# Mutating a minibinder against a Eurotiales heme-binding protein

The target is a heme-binding protein from Eurotiales fungi, possibly just one domain of it.

Target sequence: MEQIPPNPAPNQIPHRNLFEFPYGEPIILDEAKALITAAERAAYARGLRMCLTVMDSGGNLVAFQRMDGALLISISASHEKARTAVLMKATSKAPENIVTAGGLGLTYLSAGVIAVRGGIPLVRDGKIIGSFAASGGTLEDDEHISWVGASTLRTL

Starting 68-residue minibinder: MSEDAKRMKKLLEEYGKKLTPEIKEKFAKAGLDIDEAIKNAIYAAEIGLNDEESVKTYLKGLDEDISN

In silico complex, binder last:
Amino acid sequence: MEQIPPNPAPNQIPHRNLFEFPYGEPIILDEAKALITAAERAAYARGLRMCLTVMDSGGNLVAFQRMDGALLISISASHEKARTAVLMKATSKAPENIVTAGGLGLTYLSAGVIAVRGGIPLVRDGKIIGSFAASGGTLEDDEHISWVGASTLRTL
Amino acid sequence: MSEDAKRMKKLLEEYGKKLTPEIKEKFAKAGLDIDEAIKNAIYAAEIGLNDEESVKTYLKGLDEDISN
Repeated sequence: MEQIPPNPAPNQIPHRNLFEFPYGEPIILDEAKALITAAERAAYARGLRMCLTVMDSGGNLVAFQRMDGALLISISASHEKARTAVLMKATSKAPENIVTAGGLGLTYLSAGVIAVRGGIPLVRDGKIIGSFAASGGTLEDDEHISWVGASTLRTL
Repeated sequence: MSEDAKRMKKLLEEYGKKLTPEIKEKFAKAGLDIDEAIKNAIYAAEIGLNDEESVKTYLKGLDEDISN
């Protein structure tokens, strides 16, 4: 199911928004810290210095960590990736794919969406409880570290 | 389940089958319960949150995380 209007040119990989998942009880601080810790360890081991953000189910900040030496732009990038993931009920790669396809996809930037991978909505018991984001490496680094953090959360 | 989800689940399950106790210990020393992480990644694939390119990137990165 394609949700994003105006409709971009068809592509071969469908975008997945979690429309059937309601926003639910927000992630708590101890859980947020656990995600950040796992992601920080992986980032550090790879020689990365990243910004890591957890937001709640309303898109509000719960926890943030700037690793020493991280690029200052990564602060706002990690915040906006996390916010995008909650607001869209999809990874921030979804709007990246739309923008990459060109055309009217660029209009998503005016809605306050960052179209760069590295933000992941967090799901537990069939509800979106928040998001996790990583920024500060290559796109592949950000994507990997974001999944290392997100996969730490027990989904049931 | 979509064909994309089936392919992702297969990739993740095959990765899980390669996990020896020694490999699991390397992840544990890095602070990651790899069995749980793979289970959670499979769930993400089943609900349509992930995509195949991202799963491949994730698995490649996991191998790199425990190299040396």

The site centers on the target helix bearing E140, H144, W147 and S151, flanked by R46, K93, a strand carrying V123, and the C-terminal loop. The binder meets it with helices 3 and 4 and the loop between them.

All structures and effects on binding come from computation, not experiment. Each mutant is built on the running best and compared with it, and mutated positions always belong to the binder.

## D to I at position 65

Computed binding goes down sharply. In helix 4, D65 forms a salt bridge with target R46 and a hydrogen bond with H144. Isoleucine can make neither, which probably explains why the mutant has no reliable pose.

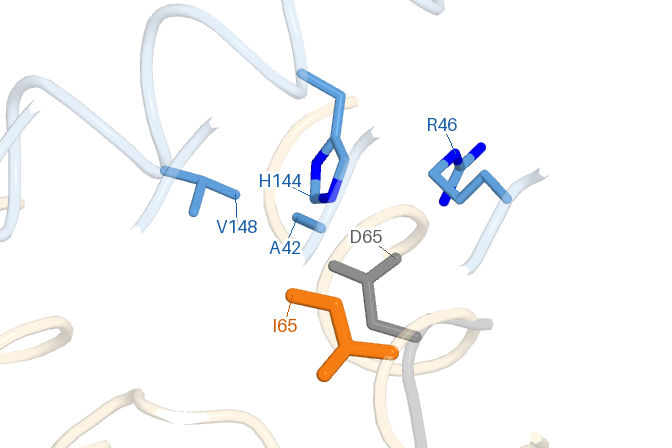
D to I at position 65, overlaid on the earlier pose near R46 and H144, with the old side chain gray, the new one orange and target residues blue. The close-ups each come from a single predicted structure, whose polar contacts are dashed; only those that persist from model to model count as bonds in the text.

## Y to M at position 43

Predicted affinity decreases greatly. Y43, in helix 3, rests against target V123 and T155. The mutant cannot be placed with confidence, suggesting that a flexible hydrophobic chain is a poor substitute for the flat ring.

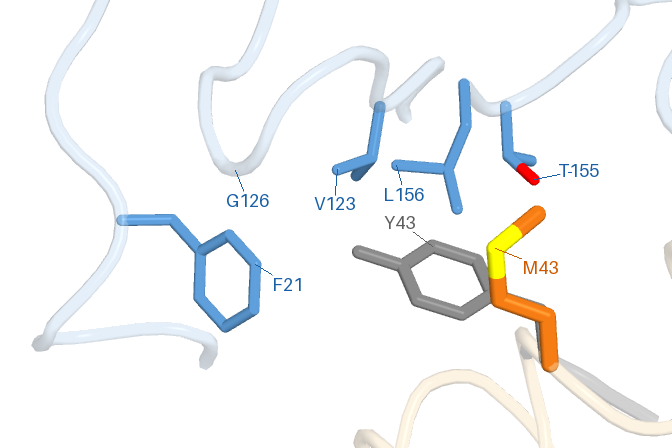
Y to M at position 43, overlaid on the earlier pose near target V123 and T155.

## E to K at position 36, G to L at 48, L to I at 62

Together these send computed binding far down, leaving the pose uncertain. Lysine reverses the charge that paired with target R154, leucine adds bulk to the loop near R16, and isoleucine reshapes a side chain lying against H144. Any of them could be responsible.

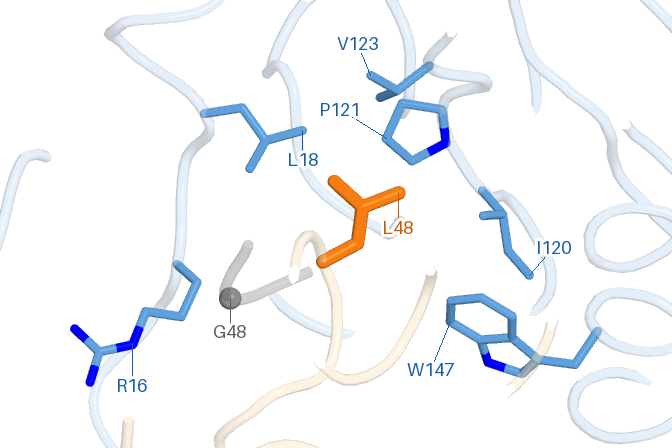
G to L at position 48, overlaid on the earlier pose near target R16, L18 and P121.

## A to Y at position 44, N to I at 50, I to V at 66

Predicted affinity increases, and this mutant becomes the running best. In helix 3, A44 touched only target W147. Tyrosine also reaches V123 and T155 and hydrogen bonds to the backbone of P121 and V123.

In the loop, I50 keeps asparagine's contact with W147 but offers a greasier surface. Position 66 has no consistent target contact before or after. Y44 changes the contacts most, but the gain belongs to the set.

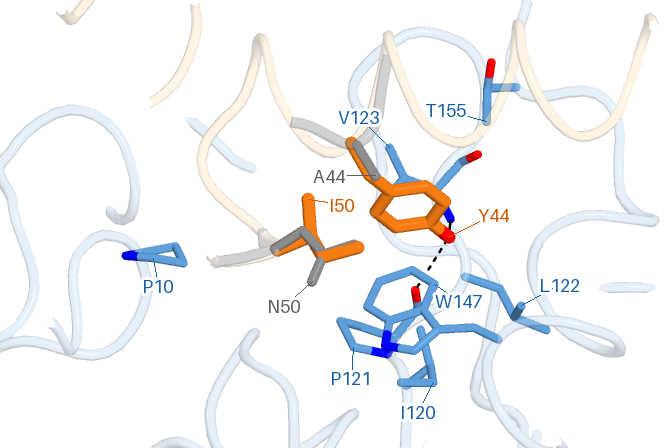
A to Y at position 44 and N to I at 50, with target P121, V123 and W147.

## L to R at position 32, Y to E at 44, K to W at 60

Computed binding goes down steeply, and no dependable pose emerges. Charges replace both the loop leucine against target T152 and the ring against V123 and W147, while tryptophan removes a salt bridge from helix 4 to E140. Burying glutamate in a nonpolar patch is likely costly, though that effect is not isolated.

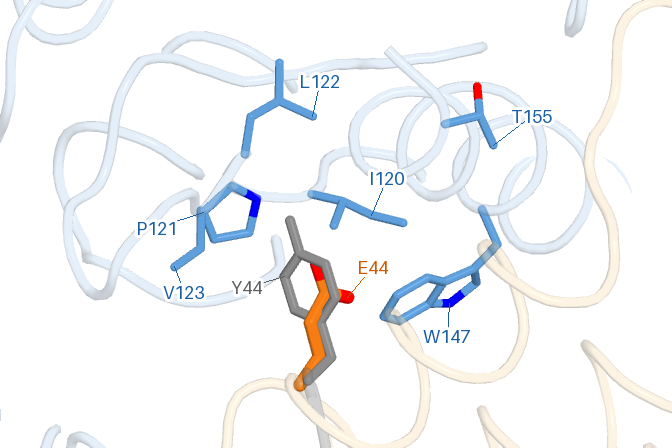
Y to E at position 44, with target V123, W147 and T155.

## N to H at position 40

Predicted affinity decreases. From helix 3, N40 hydrogen bonds to the target backbone at S151, L153 and T155. Histidine bonds to the A150 backbone instead and leans against W147. Its ring apparently cannot reproduce the small amide's fit to the C-terminal loop.

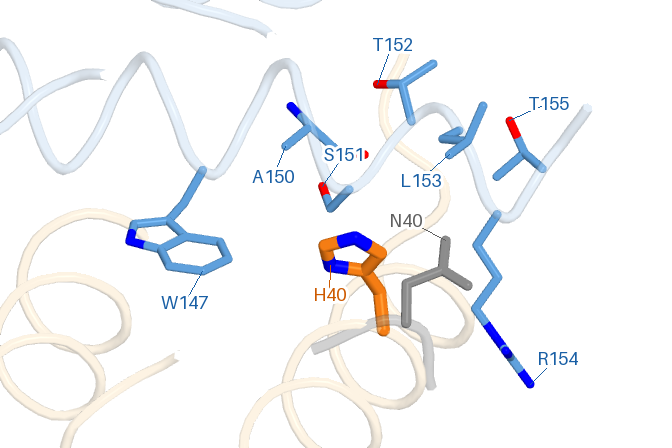
N to H at position 40, with target A150, S151, L153 and T155.

## I to K at position 47, L to F at 59, D to V at 65

A large decrease in predicted affinity follows, without a trustworthy pose. Lysine brings charge to a nonpolar contact with target V123, and phenylalanine enlarges a residue with no regular target contact. Valine gives up the bonds to R46 and H144. That echoes isoleucine at 65, although the other mutations may contribute.

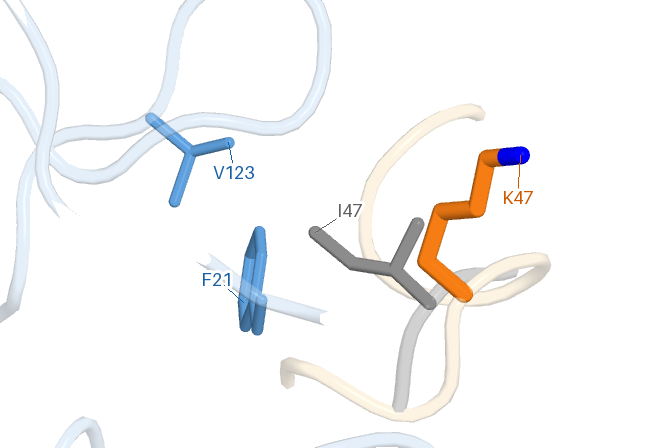
I to K at position 47, overlaid on the earlier pose near target F21 and V123.

## L to D at position 32, Y to T at 44, K to P at 60

Computed binding again goes far down, and the pose is unresolved. Aspartate puts charge against target T152, and threonine is too short to span V123 and W147 as tyrosine does. Proline removes the salt bridge to E140 and may kink helix 4. These effects cannot be separated.

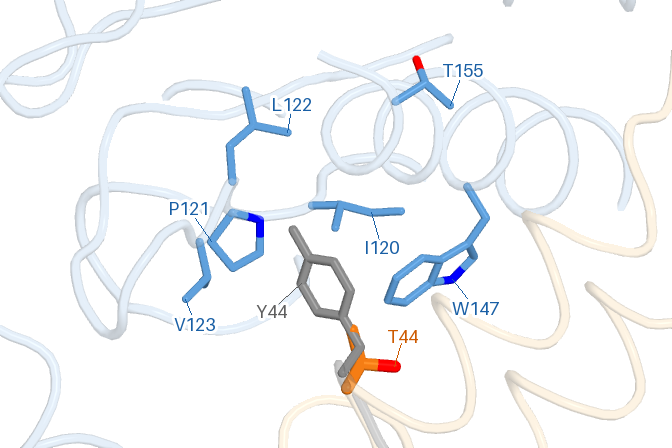
Y to T at position 44, with target P121, V123 and W147.

## T to L at position 57

Computed binding goes up, so L57 joins the running best. In helix 4, threonine touched target E140, and leucine reaches E143 as well. It probably covers the glutamates' nonpolar stems, and it is also the better helix former.

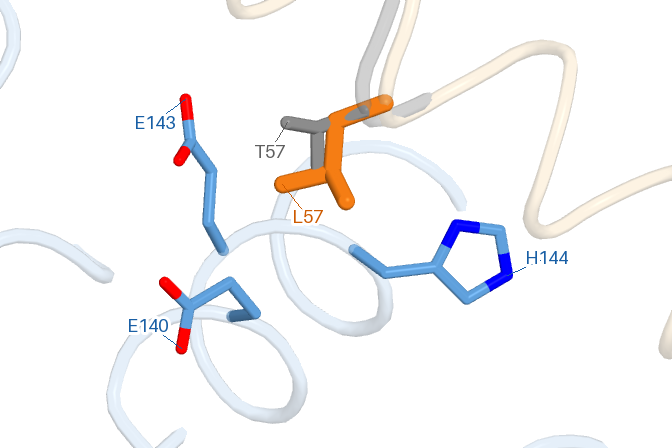
T to L at position 57, with target E140, E143 and H144.

## N to D at position 40

Predicted affinity decreases sharply. Aspartate still touches target R154, but asparagine's hydrogen bonds to S151, L153 and T155 disappear. Although similar in shape, a carboxylate cannot donate to backbone carbonyls. Together with the histidine result, this suggests the position needs both the amide's size and its donor group.

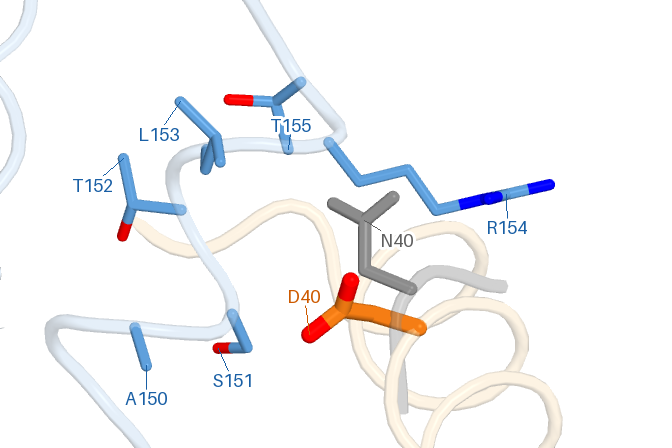
N to D at position 40, with target S151, L153, R154 and T155.

## Y to R at position 58

Computed binding goes down heavily, with no convincing placement of the binder. Y58 extends from helix 4 over target W147 and V148 and hydrogen bonds to S151. A flexible, charged arginine presumably cannot cover this largely nonpolar surface as the ring does.

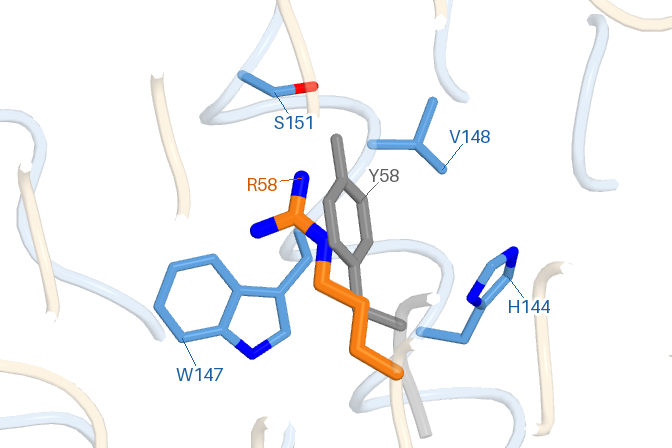
Y to R at position 58, with target W147, V148 and S151.

## G to L at position 48

Tested alone, this mutation greatly decreases predicted affinity. Glycine only grazes target N7 and P8, whereas leucine presses against F21 and P121. The binder shifts, losing its contacts from L32 and A37 and the bond from N40 to the S151 backbone. The loop may need glycine's small size or its backbone freedom.

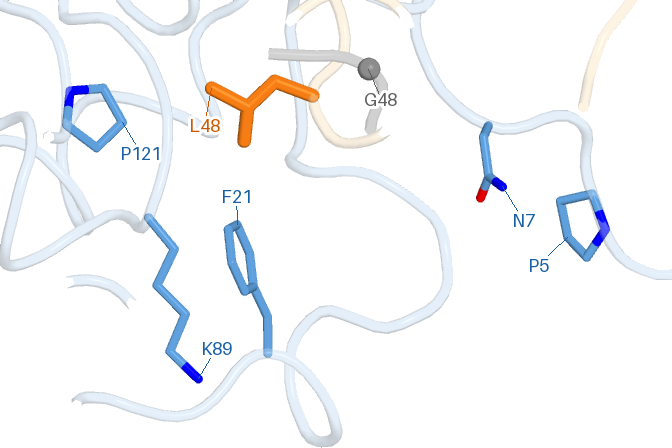
G to L at position 48, with target N7, F21 and P121.

## L to R at position 57

Computed binding goes down by a wide margin. Arginine trades leucine's packing on target E140 and E143 for a salt bridge with E143, but lands near the positive K93 and R117. Binder S54 also loses its hydrogen bond to K93. Repulsion plausibly outweighs the new pairing.

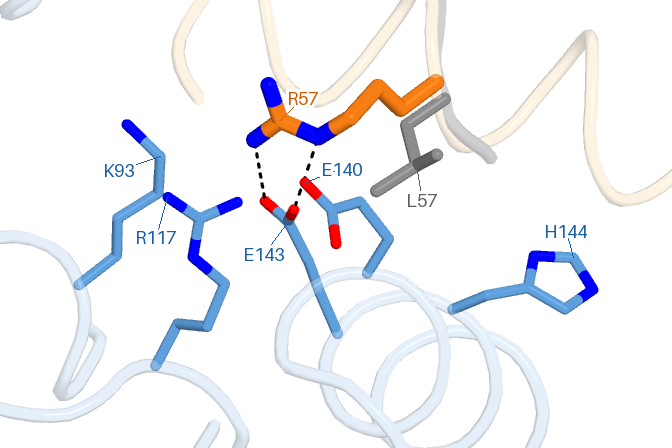
L to R at position 57, with target K93, R117 and E143.

## E to S at position 36, D to S at 51, G to Y at 61

Predicted affinity decreases markedly. Position 36 skims the target either way, while serine at 51 gives up the loop's salt bridge with K93. Tyrosine at 61 contacts R46, E140 and H144 and hydrogen bonds to E140, but glycine's backbone bond to R46 is gone. Lost polar anchors or crowding could explain the result, and no single mutation can be blamed.

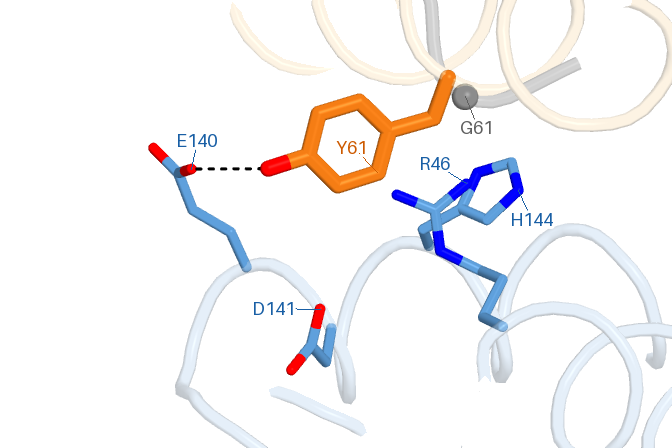
G to Y at position 61, with target R46, E140 and H144.

## Y to A at position 44, I to N at 50, L to T at 57

Restoring these starting residues sends computed binding far down and shifts the pose. A44 keeps only its contact with target W147, N50 still touches that ring, and T57 no longer reaches E143. This supports the larger side chains as a group without ranking them.

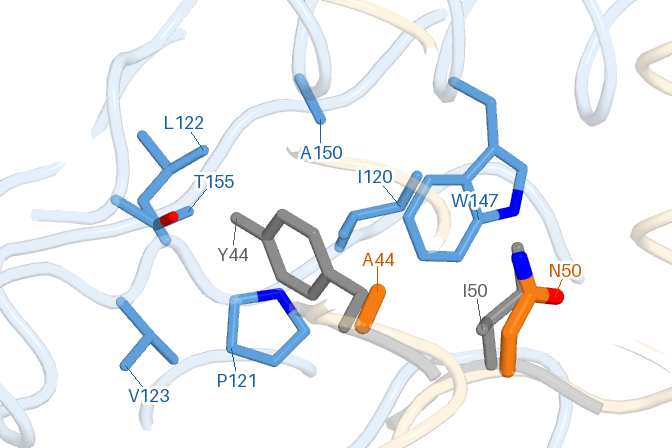
Y to A at position 44 and I to N at 50, with target V123, W147 and T155.

## A to M at position 41

Predicted affinity increases, and M41 is carried forward. Alanine makes no lasting target contact from this spot in helix 3, but methionine reaches W147 and S151. It likely fills spare room beside the tryptophan, and no other contacts are lost.

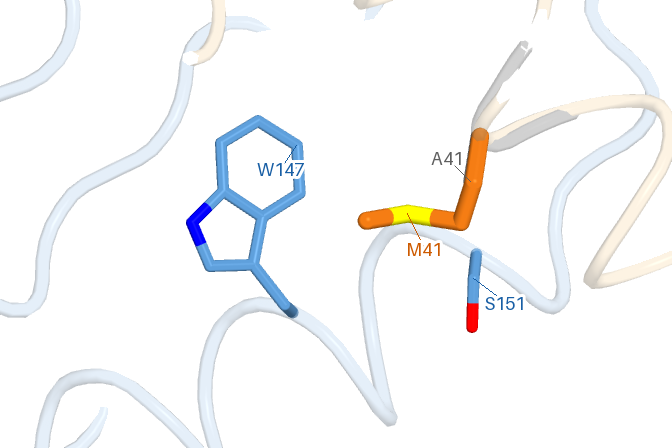
A to M at position 41, with target W147 and S151.

## L to F at position 32

Computed binding is essentially unchanged, so the running best keeps leucine. Phenylalanine retains the contact with target T152 and adds V148, while binder L62 and D65 stop packing against H144. The gains and losses may cancel.

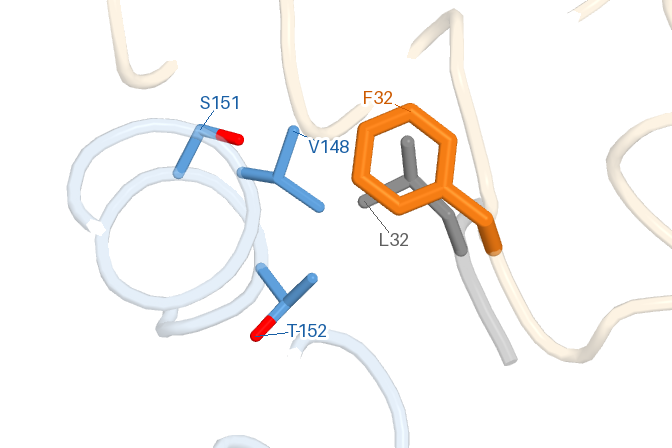
L to F at position 32, with target V148 and T152.

## What the target wants from a binder

The best design carries M41, Y44, I50, L57 and V66. Its predicted affinity is far above the starting design's, and its modelled interface is confident.

Final sequence: MSEDAKRMKKLLEEYGKKLTPEIKEKFAKAGLDIDEAIKNMIYYAEIGLIDEESVKLYLKGLDEDVSN

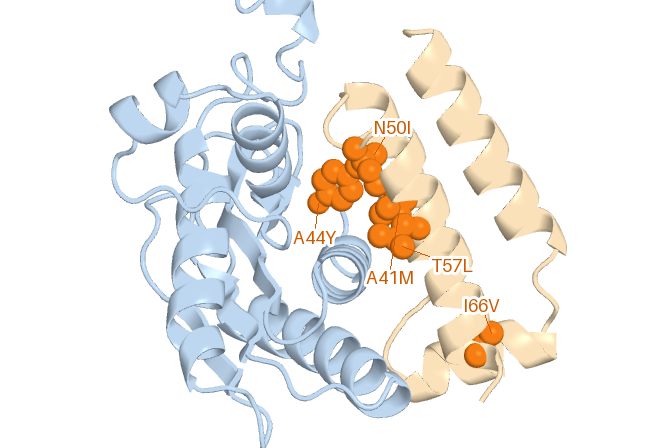
The final complex, with the target pale blue, the binder pale orange and side chains that differ from the start as orange spheres.

The predictions favor hydrophobic and aromatic cover around target W147, supplied by binder M41, Y44, L49, I50 and Y58. Y43 extends that cover over V123 and T155, and I47 over L18 and F21. Single mutants support methionine at 41 and tyrosine at 43 and 58. Y44 and I50 were tested only alongside other mutations, and Y44's backbone hydrogen bonds are absent from the final model.

Around this core, the predictions favor specific polar partners: asparagine at 40 for the target's C-terminal backbone, and aspartate at 65 for R46 and H144. Binder D51 and E64 also pair with target K93 and R46, though neither was tested alone. Leucine suits position 57 against E140 and E143, and position 32 accepts leucine or phenylalanine.

They disfavor arginine at 57 or 58, bulk in place of G48, and hydrophobic replacement of D65. Added size appears to help where it extends packing while leaving the existing pose and polar anchors intact.